# Reading an antibody interface on a multi-ubiquitin domain protein

## The starting interface

The target is a multi-ubiquitin domain-containing protein from Hyphomicrobiales, possibly a single domain of it, and the binder is an antibody Fv.

Target: MANPNADTVEIFVNTQPHHVSKGEISHADLVKIAYGVVGEEVRGYSVTYERGPNPDKPDDVLPFGGSIKVKKDMRFDVFPTGRS

Starting design: VH: QVQLVQSGAEVKKPGASVKVSCKASGYTSKSSQISWVRQAPGQGIEWMGWIHEKYGFANYAQKVQGRVTMTTDRSTSTAYMDLRSLRSDDTAVYYCARITYDSRSDKDGSEMRYVWGQGTTVTVSS VL: DVVMTQSPLSLPVTLGQPASISCRSSQSDPLNPNDQLLNWFQQRPGQSPRRLIYKVSTRDSGVPDRFSGSGSGTDFTLKISRVEAEDVGFYYCMQSPGQLFTFGGGTKVEIK

In silico complex, binder last:
Amino acid sequence: MANPNADTVEIFVNTQPHHVSKGEISHADLVKIAYGVVGEEVRGYSVTYERGPNPDKPDDVLPFGGSIKVKKDMRFDVFPTGRS
Amino acid sequence: QVQLVQSGAEVKKPGASVKVSCKASGYTSKSSQISWVRQAPGQGIEWMGWIHEKYGFANYAQKVQGRVTMTTDRSTSTAYMDLRSLRSDDTAVYYCARITYDSRSDKDGSEMRYVWGQGTTVTVSS
Amino acid sequence: DVVMTQSPLSLPVTLGQPASISCRSSQSDPLNPNDQLLNWFQQRPGQSPRRLIYKVSTRDSGVPDRFSGSGSGTDFTLKISRVEAEDVGFYYCMQSPGQLFTFGGGTKVEIK
Repeated sequence: MANPNADTVEIFVNTQPHHVSKGEISHADLVKIAYGVVGEEVRGYSVTYERGPNPDKPDDVLPFGGSIKVKKDMRFDVFPTGRS
Repeated sequence: QVQLVQSGAEVKKPGASVKVSCKASGYTSKSSQISWVRQAPGQGIEWMGWIHEKYGFANYAQKVQGRVTMTTDRSTSTAYMDLRSLRSDDTAVYYCARITYDSRSDKDGSEMRYVWGQGTTVTVSS
Repeated sequence: DVVMTQSPLSLPVTLGQPASISCRSSQSDPLNPNDQLLNWFQQRPGQSPRRLIYKVSTRDSGVPDRFSGSGSGTDFTLKISRVEAEDVGFYYCMQSPGQLFTFGGGTKVEIK
């Protein structure tokens, strides 16, 4: 019996696999996935990604308040910096 | 065939510090982590923390928070774990592990890969 | 805090017979309930750990098909369909909620 998450794609957050909804994912979503942090403390985290949806710039920063279209096999690094 | 080589065994007294090194031969991933675990004699595996090789940020286990510092030197492909204020219950074999992405040639995706060091015995005795 | 409990702590087995190891977490992953990041590691005597299974049931590269993982929620099982001499050692489950890794206490598999 298979129940593939047809509405989800697999990404990696700090090397760990996660299934997320197709569409967009926010900086805040990724901080919550990685550290369980929500609310105003989210601003203290940085998010970078590799293998993003823009072929001209597949590796970039996802700024606080930003969102990006999810692509299978995206690799997110989420880390505290005190300024994002 | 050894891909991570750790520094040799150490004998320390309580209150001292130890710095274990973990040298890697090349890798092709842009993003990877070094994880450190330890295993006291006759005990199970205890995770100590991990550090991101590129960005240098680390997460430490609560039990060792405040006593451990993990660093990397990308020019020599070497990671370090510095444990301070040693106690007799820090006696253990310390292992590093590199966690990297492997690309799959037959599909658009990645797999995680673990490569382990051989272990470093640290003995803390008065 | 998540606690991973393994049973049995010691598992004497006869060569060629099946073995089963249980891992129970104190709670489902509250941060990522749709992801089951349960891993199984093997540690042979005198050797470094080796990952066998990730994502509950996916065998790592080079792991024989006699190893299988199953489970969901808080209850997980590692099975060895036919124990071989090289399977002697310790087995650990591991879960990584909130970027903090938690190992089970371990299960010693030995030939009787």

Every structure and binding outcome here is computed, not measured. Numbering is sequential along each chain. Binder residues are marked VH or VL; unmarked residues are the target's.

VH CDR-H3 lies across Phe12, Thr15 and Arg75, while CDR-H2 covers Asp77 and Phe79. VL reaches Gln16 through His19 and the helix end around Tyr35. Each trial mutates the working design, the best so far, and is compared with it.

## The VH aromatics and CDR-L1

Trial 1. Would VH Tyr55→Gly with VH Tyr101→Arg bind more weakly or more strongly?

Prediction: Much more weakly. VH Tyr55 hydrogen-bonds to Thr48 and rests on Asp77 and Phe79; VH Tyr101 covers Phe12, Thr15 and Arg75. No reliable pose emerges, plausibly because two rings vanish and a positive charge arrives beside Arg75.

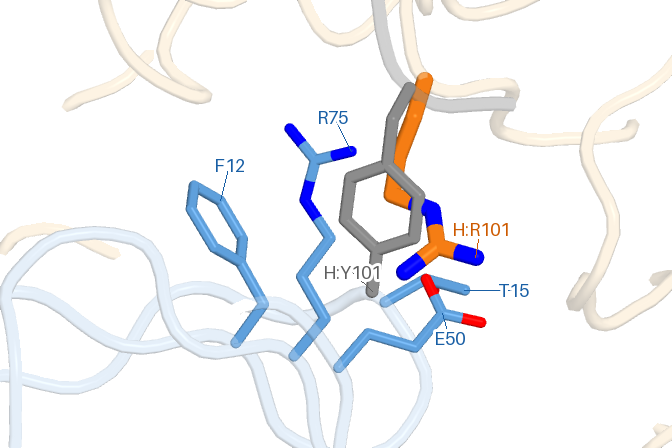
VH Tyr101→Arg near Phe12, Thr15 and Arg75, with the old side chain gray, the new one orange and target residues blue. The close-ups each come from a single predicted structure, whose polar contacts are dashed; a bond that most other predictions lack is treated as absent in the text.

Trial 2. What is your verdict on VH Ser31→Tyr, VH His52→Ser, VL Leu31→Tyr and VL Gln36→Leu?

Prediction: Favourable; binding goes up. VL Leu36 gains packing against His19, VL Tyr31 keeps the Gly36 contact, and VH Lys54 forms a salt bridge with Glu50. These gains may outweigh the losses, which include both mutated VH positions' hydrogen bonds to Asp77. All four mutations enter the working design, with none individually credited.

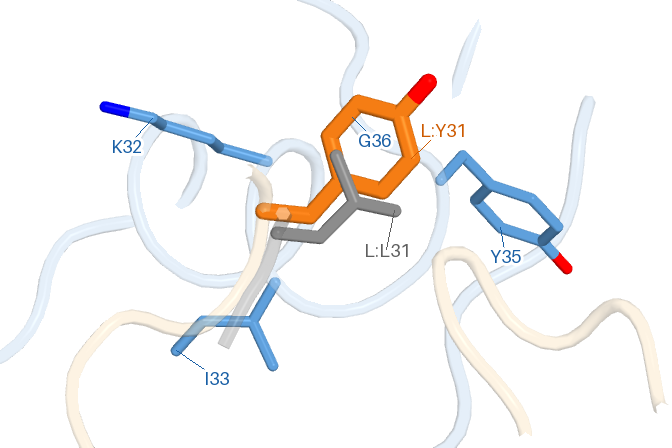
VL Leu31→Tyr near Tyr35 and Gly36.

Trial 3. Do VH Trp50→Thr, VH Phe57→Thr, VH Tyr101→Trp and VL Asn32→Trp raise, lower or preserve binding?

Prediction: They lower it sharply. The complex cannot be placed reliably. Threonines probably cover less of Asn14, Phe79 and Pro80 than the original rings, while tryptophans may crowd Phe12 and His18.

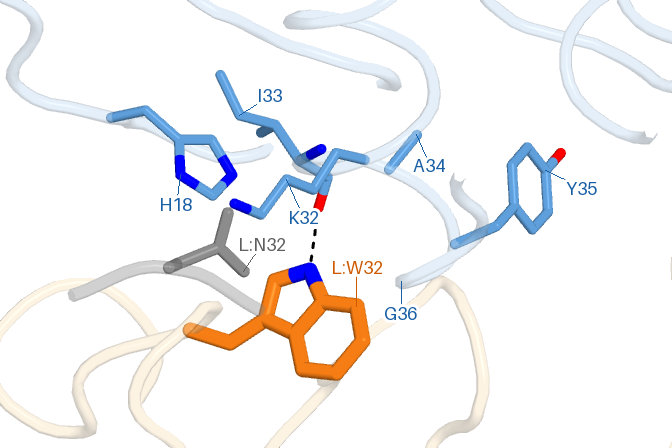
VL Asn32→Trp near His18 and Ile33.

Trial 4. Would VH Phe57→Leu, VH Asn59→Phe, VH Asp108→Glu and VL Phe101→His weaken or strengthen binding?

Prediction: Weaken it greatly. VH Leu57 keeps Phe79 but loses Pro80, and VH Ser110 loses its backbone hydrogen bond to Asp73. VH Phe59 adds packing on Tyr35 and Phe79, while the other two positions remain marginal. These mixed changes hardly explain so large a drop.

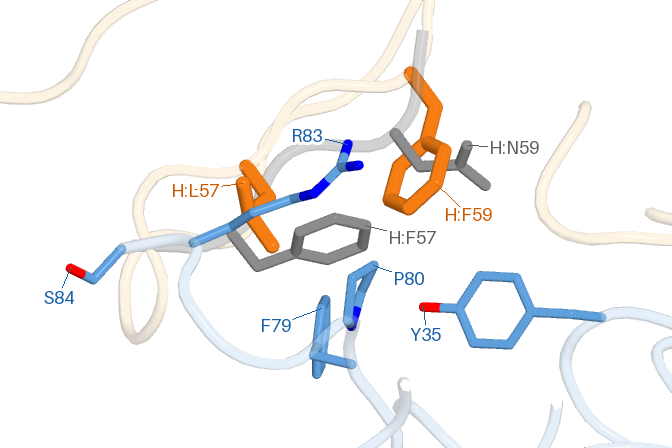
VH Phe57→Leu and VH Asn59→Phe near Tyr35, Phe79 and Pro80.

## CDR-H3 and its neighbours

Trial 5. How would you judge VH Gln33→Leu, VH Tyr101→Leu, VH Gly109→Ser and VH Ser110→Thr?

Prediction: Very unfavourable; binding falls. No dependable pose remains. Leucine cannot reproduce the hydrogen bonds from VH Gln33 to Asn14 and Thr15, and the other mutations may unsettle CDR-H3 over Phe12.

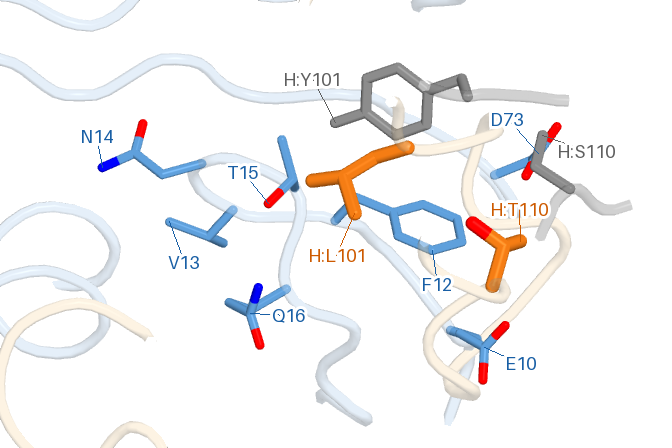
VH Tyr101→Leu and VH Ser110→Thr near Phe12, Thr15 and Asp73, overlaid on the working design's pose.

Trial 6. Do VH Tyr101→Phe and VL Lys55→Gly raise, lower or preserve binding?

Prediction: They lower it. VH Phe101 retains the packing on Phe12, Thr15 and Arg75, but VL Gly55 gives up a salt bridge with Glu10 and contact with Pro17. The missing lysine is a plausible cause, though VH Ser110 also loses its bond to Arg75.

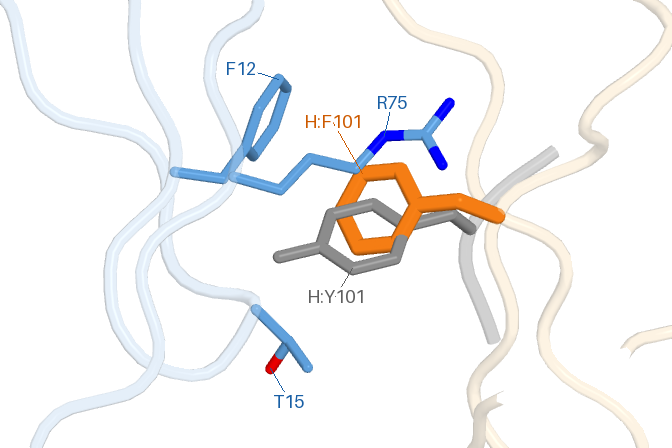
VH Tyr101→Phe near Phe12, Thr15 and Arg75.

Trial 7. Would VH Asp108→Tyr with VL Asn34→Thr bind more weakly or more strongly?

Prediction: Far more weakly. The original residues only graze Lys72 and His19, respectively. Yet the pose shifts, and VH Ser110 loses its hydrogen bonds to Asp73 and Arg75, suggesting that peripheral residues help position the loops.

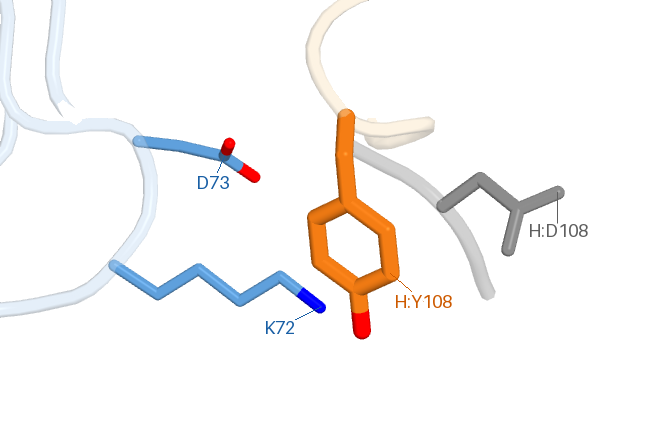
VH Asp108→Tyr near Lys72 and Asp73.

Trial 8. What is your verdict on VH Ser110→Asp with VL Ser96→Gln?

Prediction: Unfavourable; binding goes down. VH Asp110 gains salt bridges with Arg51 and Arg75 but sits near the negative Asp73. VL Gln96 keeps the hydrogen bond to Gln16 and adds packing. The contacts do not settle which mutation is costly.

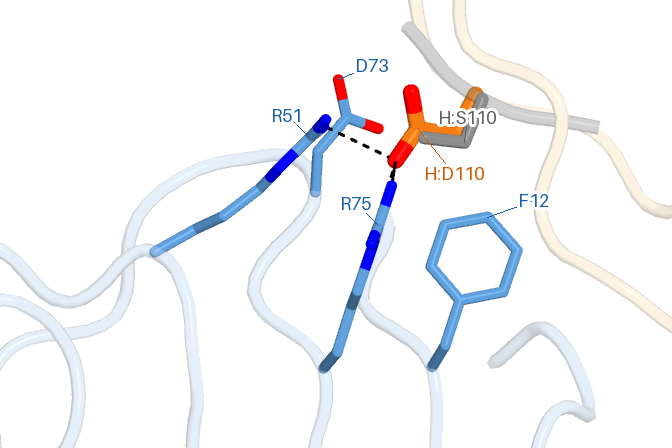
VH Ser110→Asp among Phe12, Arg51, Asp73 and Arg75.

Trial 9. Do VH Tyr101→Leu, VH Ser110→Leu, VL Asn32→Asp and VL Leu37→Phe raise, lower or preserve binding?

Prediction: They lower it steeply. The pose is uncertain. The VH leucines remove a ring over Phe12 and a hydroxyl that bonds to Asp73 and Arg75; the VL mutations may disturb packing along Gln16 through His18.

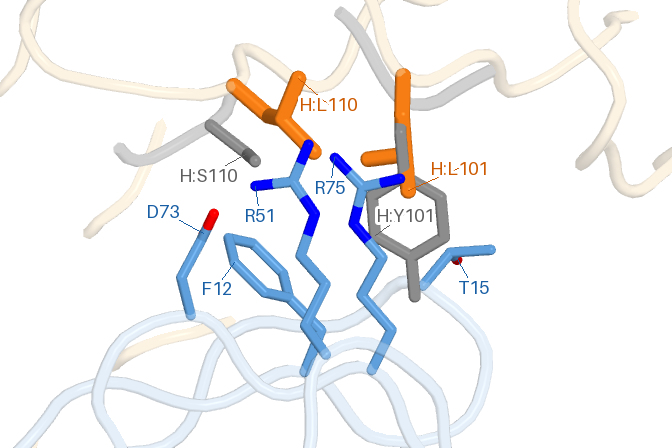
VH Ser110→Leu and VH Tyr101→Leu near Phe12, Asp73 and Arg75, overlaid on the working design's pose.

Trial 10. Would VH Tyr55→Arg, VH Asn59→Tyr, VH Tyr101→Arg and VH Ser110→Asn weaken or strengthen binding?

Prediction: Weaken it greatly. VH Arg55 pairs with Asp77 and VH Tyr59 reaches Tyr35. However, VH Arg101 leaves Phe12 and Thr15 and faces Arg51 and Arg75, while VH Asn110 loses steady contact. Repulsion and lost packing probably dominate.

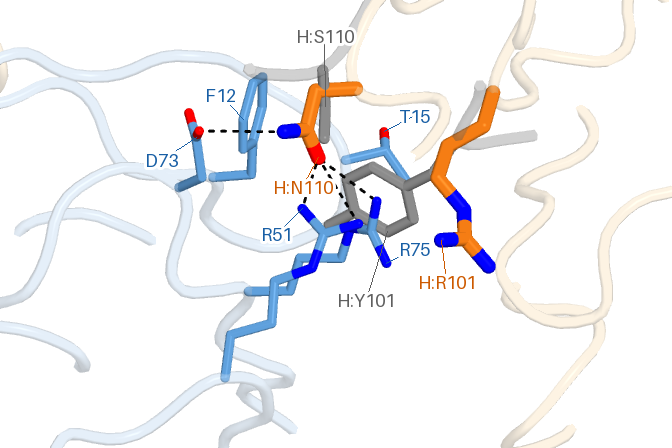
VH Tyr101→Arg and VH Ser110→Asn near Phe12, Arg51 and Arg75.

Trial 11. How would you judge VH Gln33→Leu, VH Tyr101→Gln, VH Gly109→Asn and VL Gly98→Met?

Prediction: Very unfavourable; binding falls. VH Gln101 hydrogen-bonds to Arg51 and Arg75, and VL Met98 meets Tyr35 and Gly36. But VH Gln101 leaves Thr15, and VH Leu33 forfeits the bonds to Asn14 and Thr15. That loop seems to need both polar partners and cover.

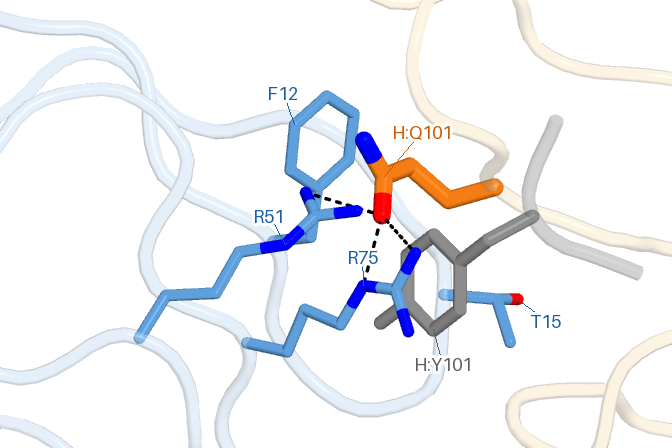
VH Tyr101→Gln near Phe12, Thr15, Arg51 and Arg75.

## The VL edge and the CDR-H3 tip

Trial 12. Do VH Gly109→Glu, VL Tyr31→Lys, VL Asn34→Ser and VL Ser96→Asp raise, lower or preserve binding?

Prediction: They lower it sharply. No trustworthy pose is found. VH Glu109 could repel Asp73, and the VL mutations alter residues that meet Gly36, His19 and Gln16.

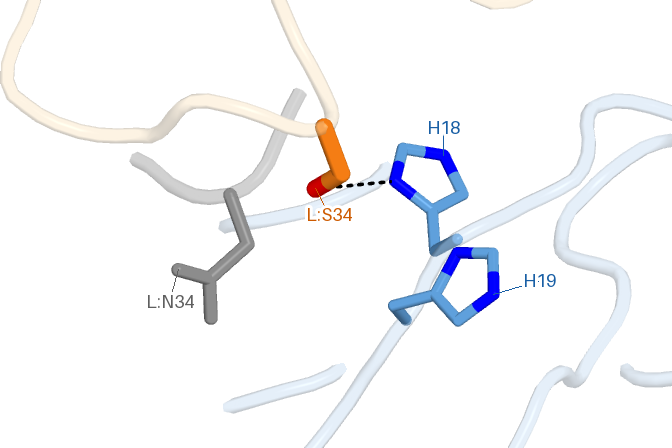
VL Asn34→Ser near His18 and His19.

Trial 13. Would VH Tyr55→Leu, VH Ser110→Thr, VL Tyr31→Pro and VL Gly98→Asp weaken or strengthen binding?

Prediction: Weaken it. VH Leu55 loses Thr48, VH Thr110 trades bonds to Asp73 and Arg75 for one to Arg51, and VL Pro31 leaves Gly36. New packing between VL Asp98 and Tyr35 apparently cannot compensate.

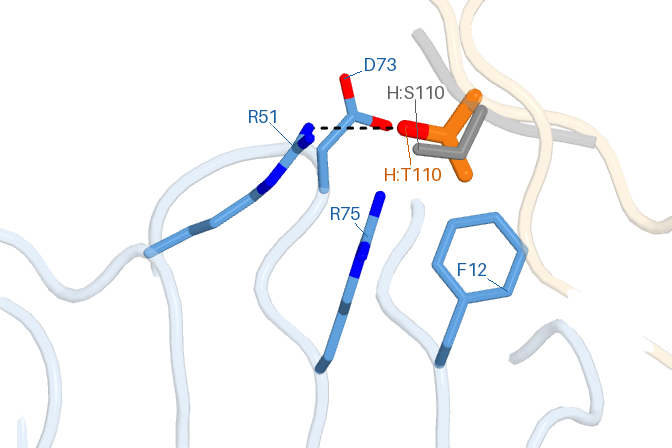
VH Ser110→Thr among Phe12, Arg51, Asp73 and Arg75.

Trial 14. What is your verdict on VH Ile99→Gln with VL Leu36→His?

Prediction: Very unfavourable; binding drops. VL His36 loses the packing on His19. VH position 99 only brushes Thr15 either way, but VH Gln33 loses its Asn14 bond and Thr15 packing, so the isoleucine may brace it.

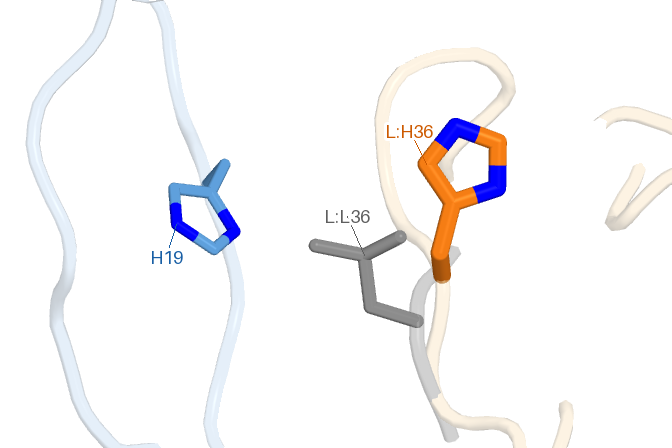
VL Leu36→His near His19.

Trial 15. Do VH Phe57→Tyr, VL Leu36→Ile, VL Leu37→Phe and VL Phe101→Tyr raise, lower or preserve binding?

Prediction: They lower it greatly. Though fairly conservative, the mutations leave no credible pose. Packing against Phe79, Pro80 and Gln16 through His19 may depend on exact shape.

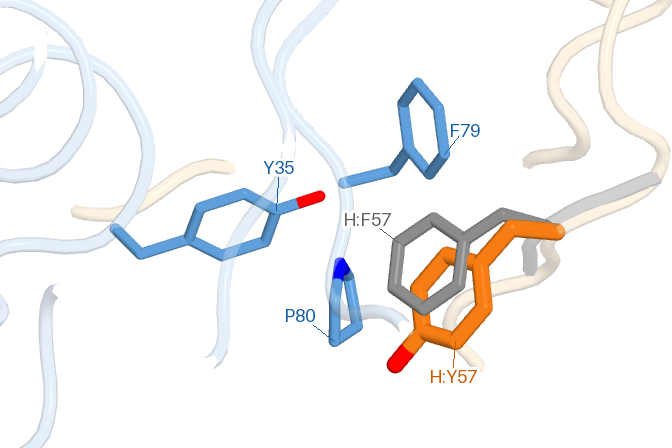
VH Phe57→Tyr near Phe79 and Pro80.

Trial 16. Would VH Ser110→Asp with VL Gly98→Asn bind more weakly or more strongly?

Prediction: More strongly. VH Asp110 again bridges Arg51 and Arg75, and VH Asp108 now pairs with Lys72. Where glycine made only glancing contact, VL Asn98 packs against Tyr35 and hydrogen-bonds to the Gly36 backbone. Both mutations enter the working design. The contrast with trial 8 suggests that the accompanying VL mutation matters, but the aspartate's own contribution is not isolated.

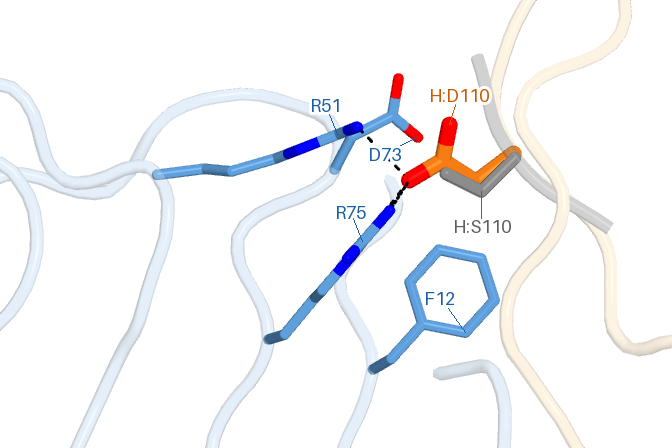
VH Ser110→Asp beside Arg51, Asp73 and Arg75.

Trial 17. How would you judge VH Asp110→Pro with VL Leu37→Gly?

Prediction: Very unfavourable; binding falls. Proline still touches Phe12 and Asp73 but loses both salt bridges and the backbone hydrogen bond, and the VH Asp108 pairing with Lys72 disappears. VL Gly37 gives up Gln16 and His18. Both chains probably lose grip.

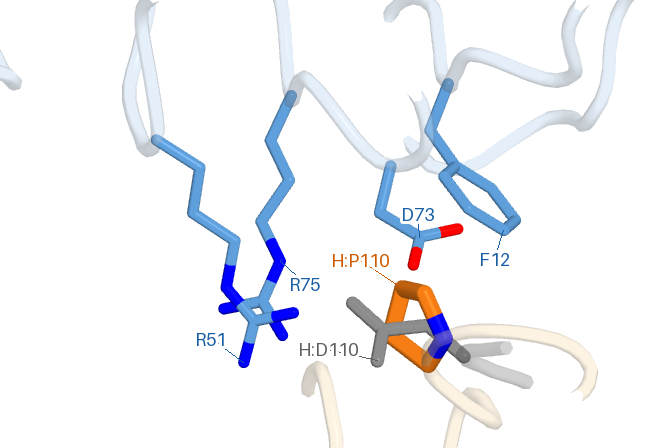
VH Asp110→Pro among Phe12, Arg51, Asp73 and Arg75.

## The whole interface

The best design comes from trial 16 and includes the mutations of trial 2. It has a confidently modelled interface and is predicted to bind far better than the start.

Final design: VH: QVQLVQSGAEVKKPGASVKVSCKASGYTSKYSQISWVRQAPGQGIEWMGWISEKYGFANYAQKVQGRVTMTTDRSTSTAYMDLRSLRSDDTAVYYCARITYDSRSDKDGDEMRYVWGQGTTVTVSS VL: DVVMTQSPLSLPVTLGQPASISCRSSQSDPYNPNDLLLNWFQQRPGQSPRRLIYKVSTRDSGVPDRFSGSGSGTDFTLKISRVEAEDVGFYYCMQSPNQLFTFGGGTKVEIK

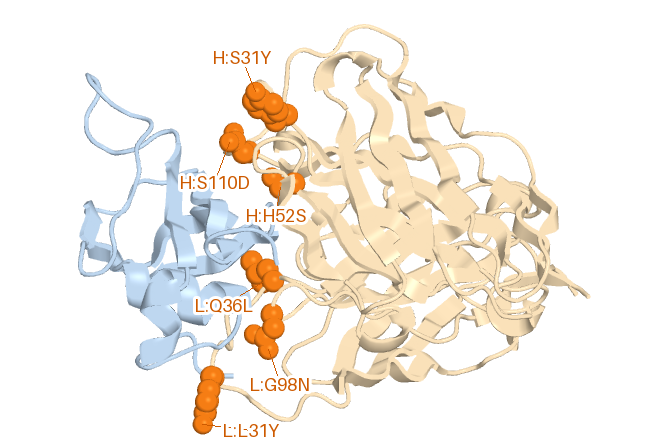
The final complex, with the target pale blue, the binder pale orange and side chains that differ from the start as orange spheres.

Because mutations always come in groups, preferences at single positions are inferences. In VH, the predictions favour Tyr101 and Met112 of VH covering the target's Phe12 and Thr15, with VH Gln33 hydrogen-bonding to Asn14 and Thr15. They favour aromatic side chains at VH 50, 55 and 57, against Asn14 and the surface from Thr48 to Phe79 and Pro80.

In VL, they favour leucines at positions 36 and 37 along the target's Gln16 through His19, a small serine at VL 96, and asparagine at VL 98 beside Tyr35 and Gly36. Around the rim, the favoured design pairs VH Asp110 with Arg51 and Arg75, VH Asp108 with Lys72, VH Lys54 with Glu50, and VL Lys55 with Glu10.

The predictions argue against positive charge facing the target's arginines, stripping the contacting rings and leucines, and assuming that residues with little target contact are free to change.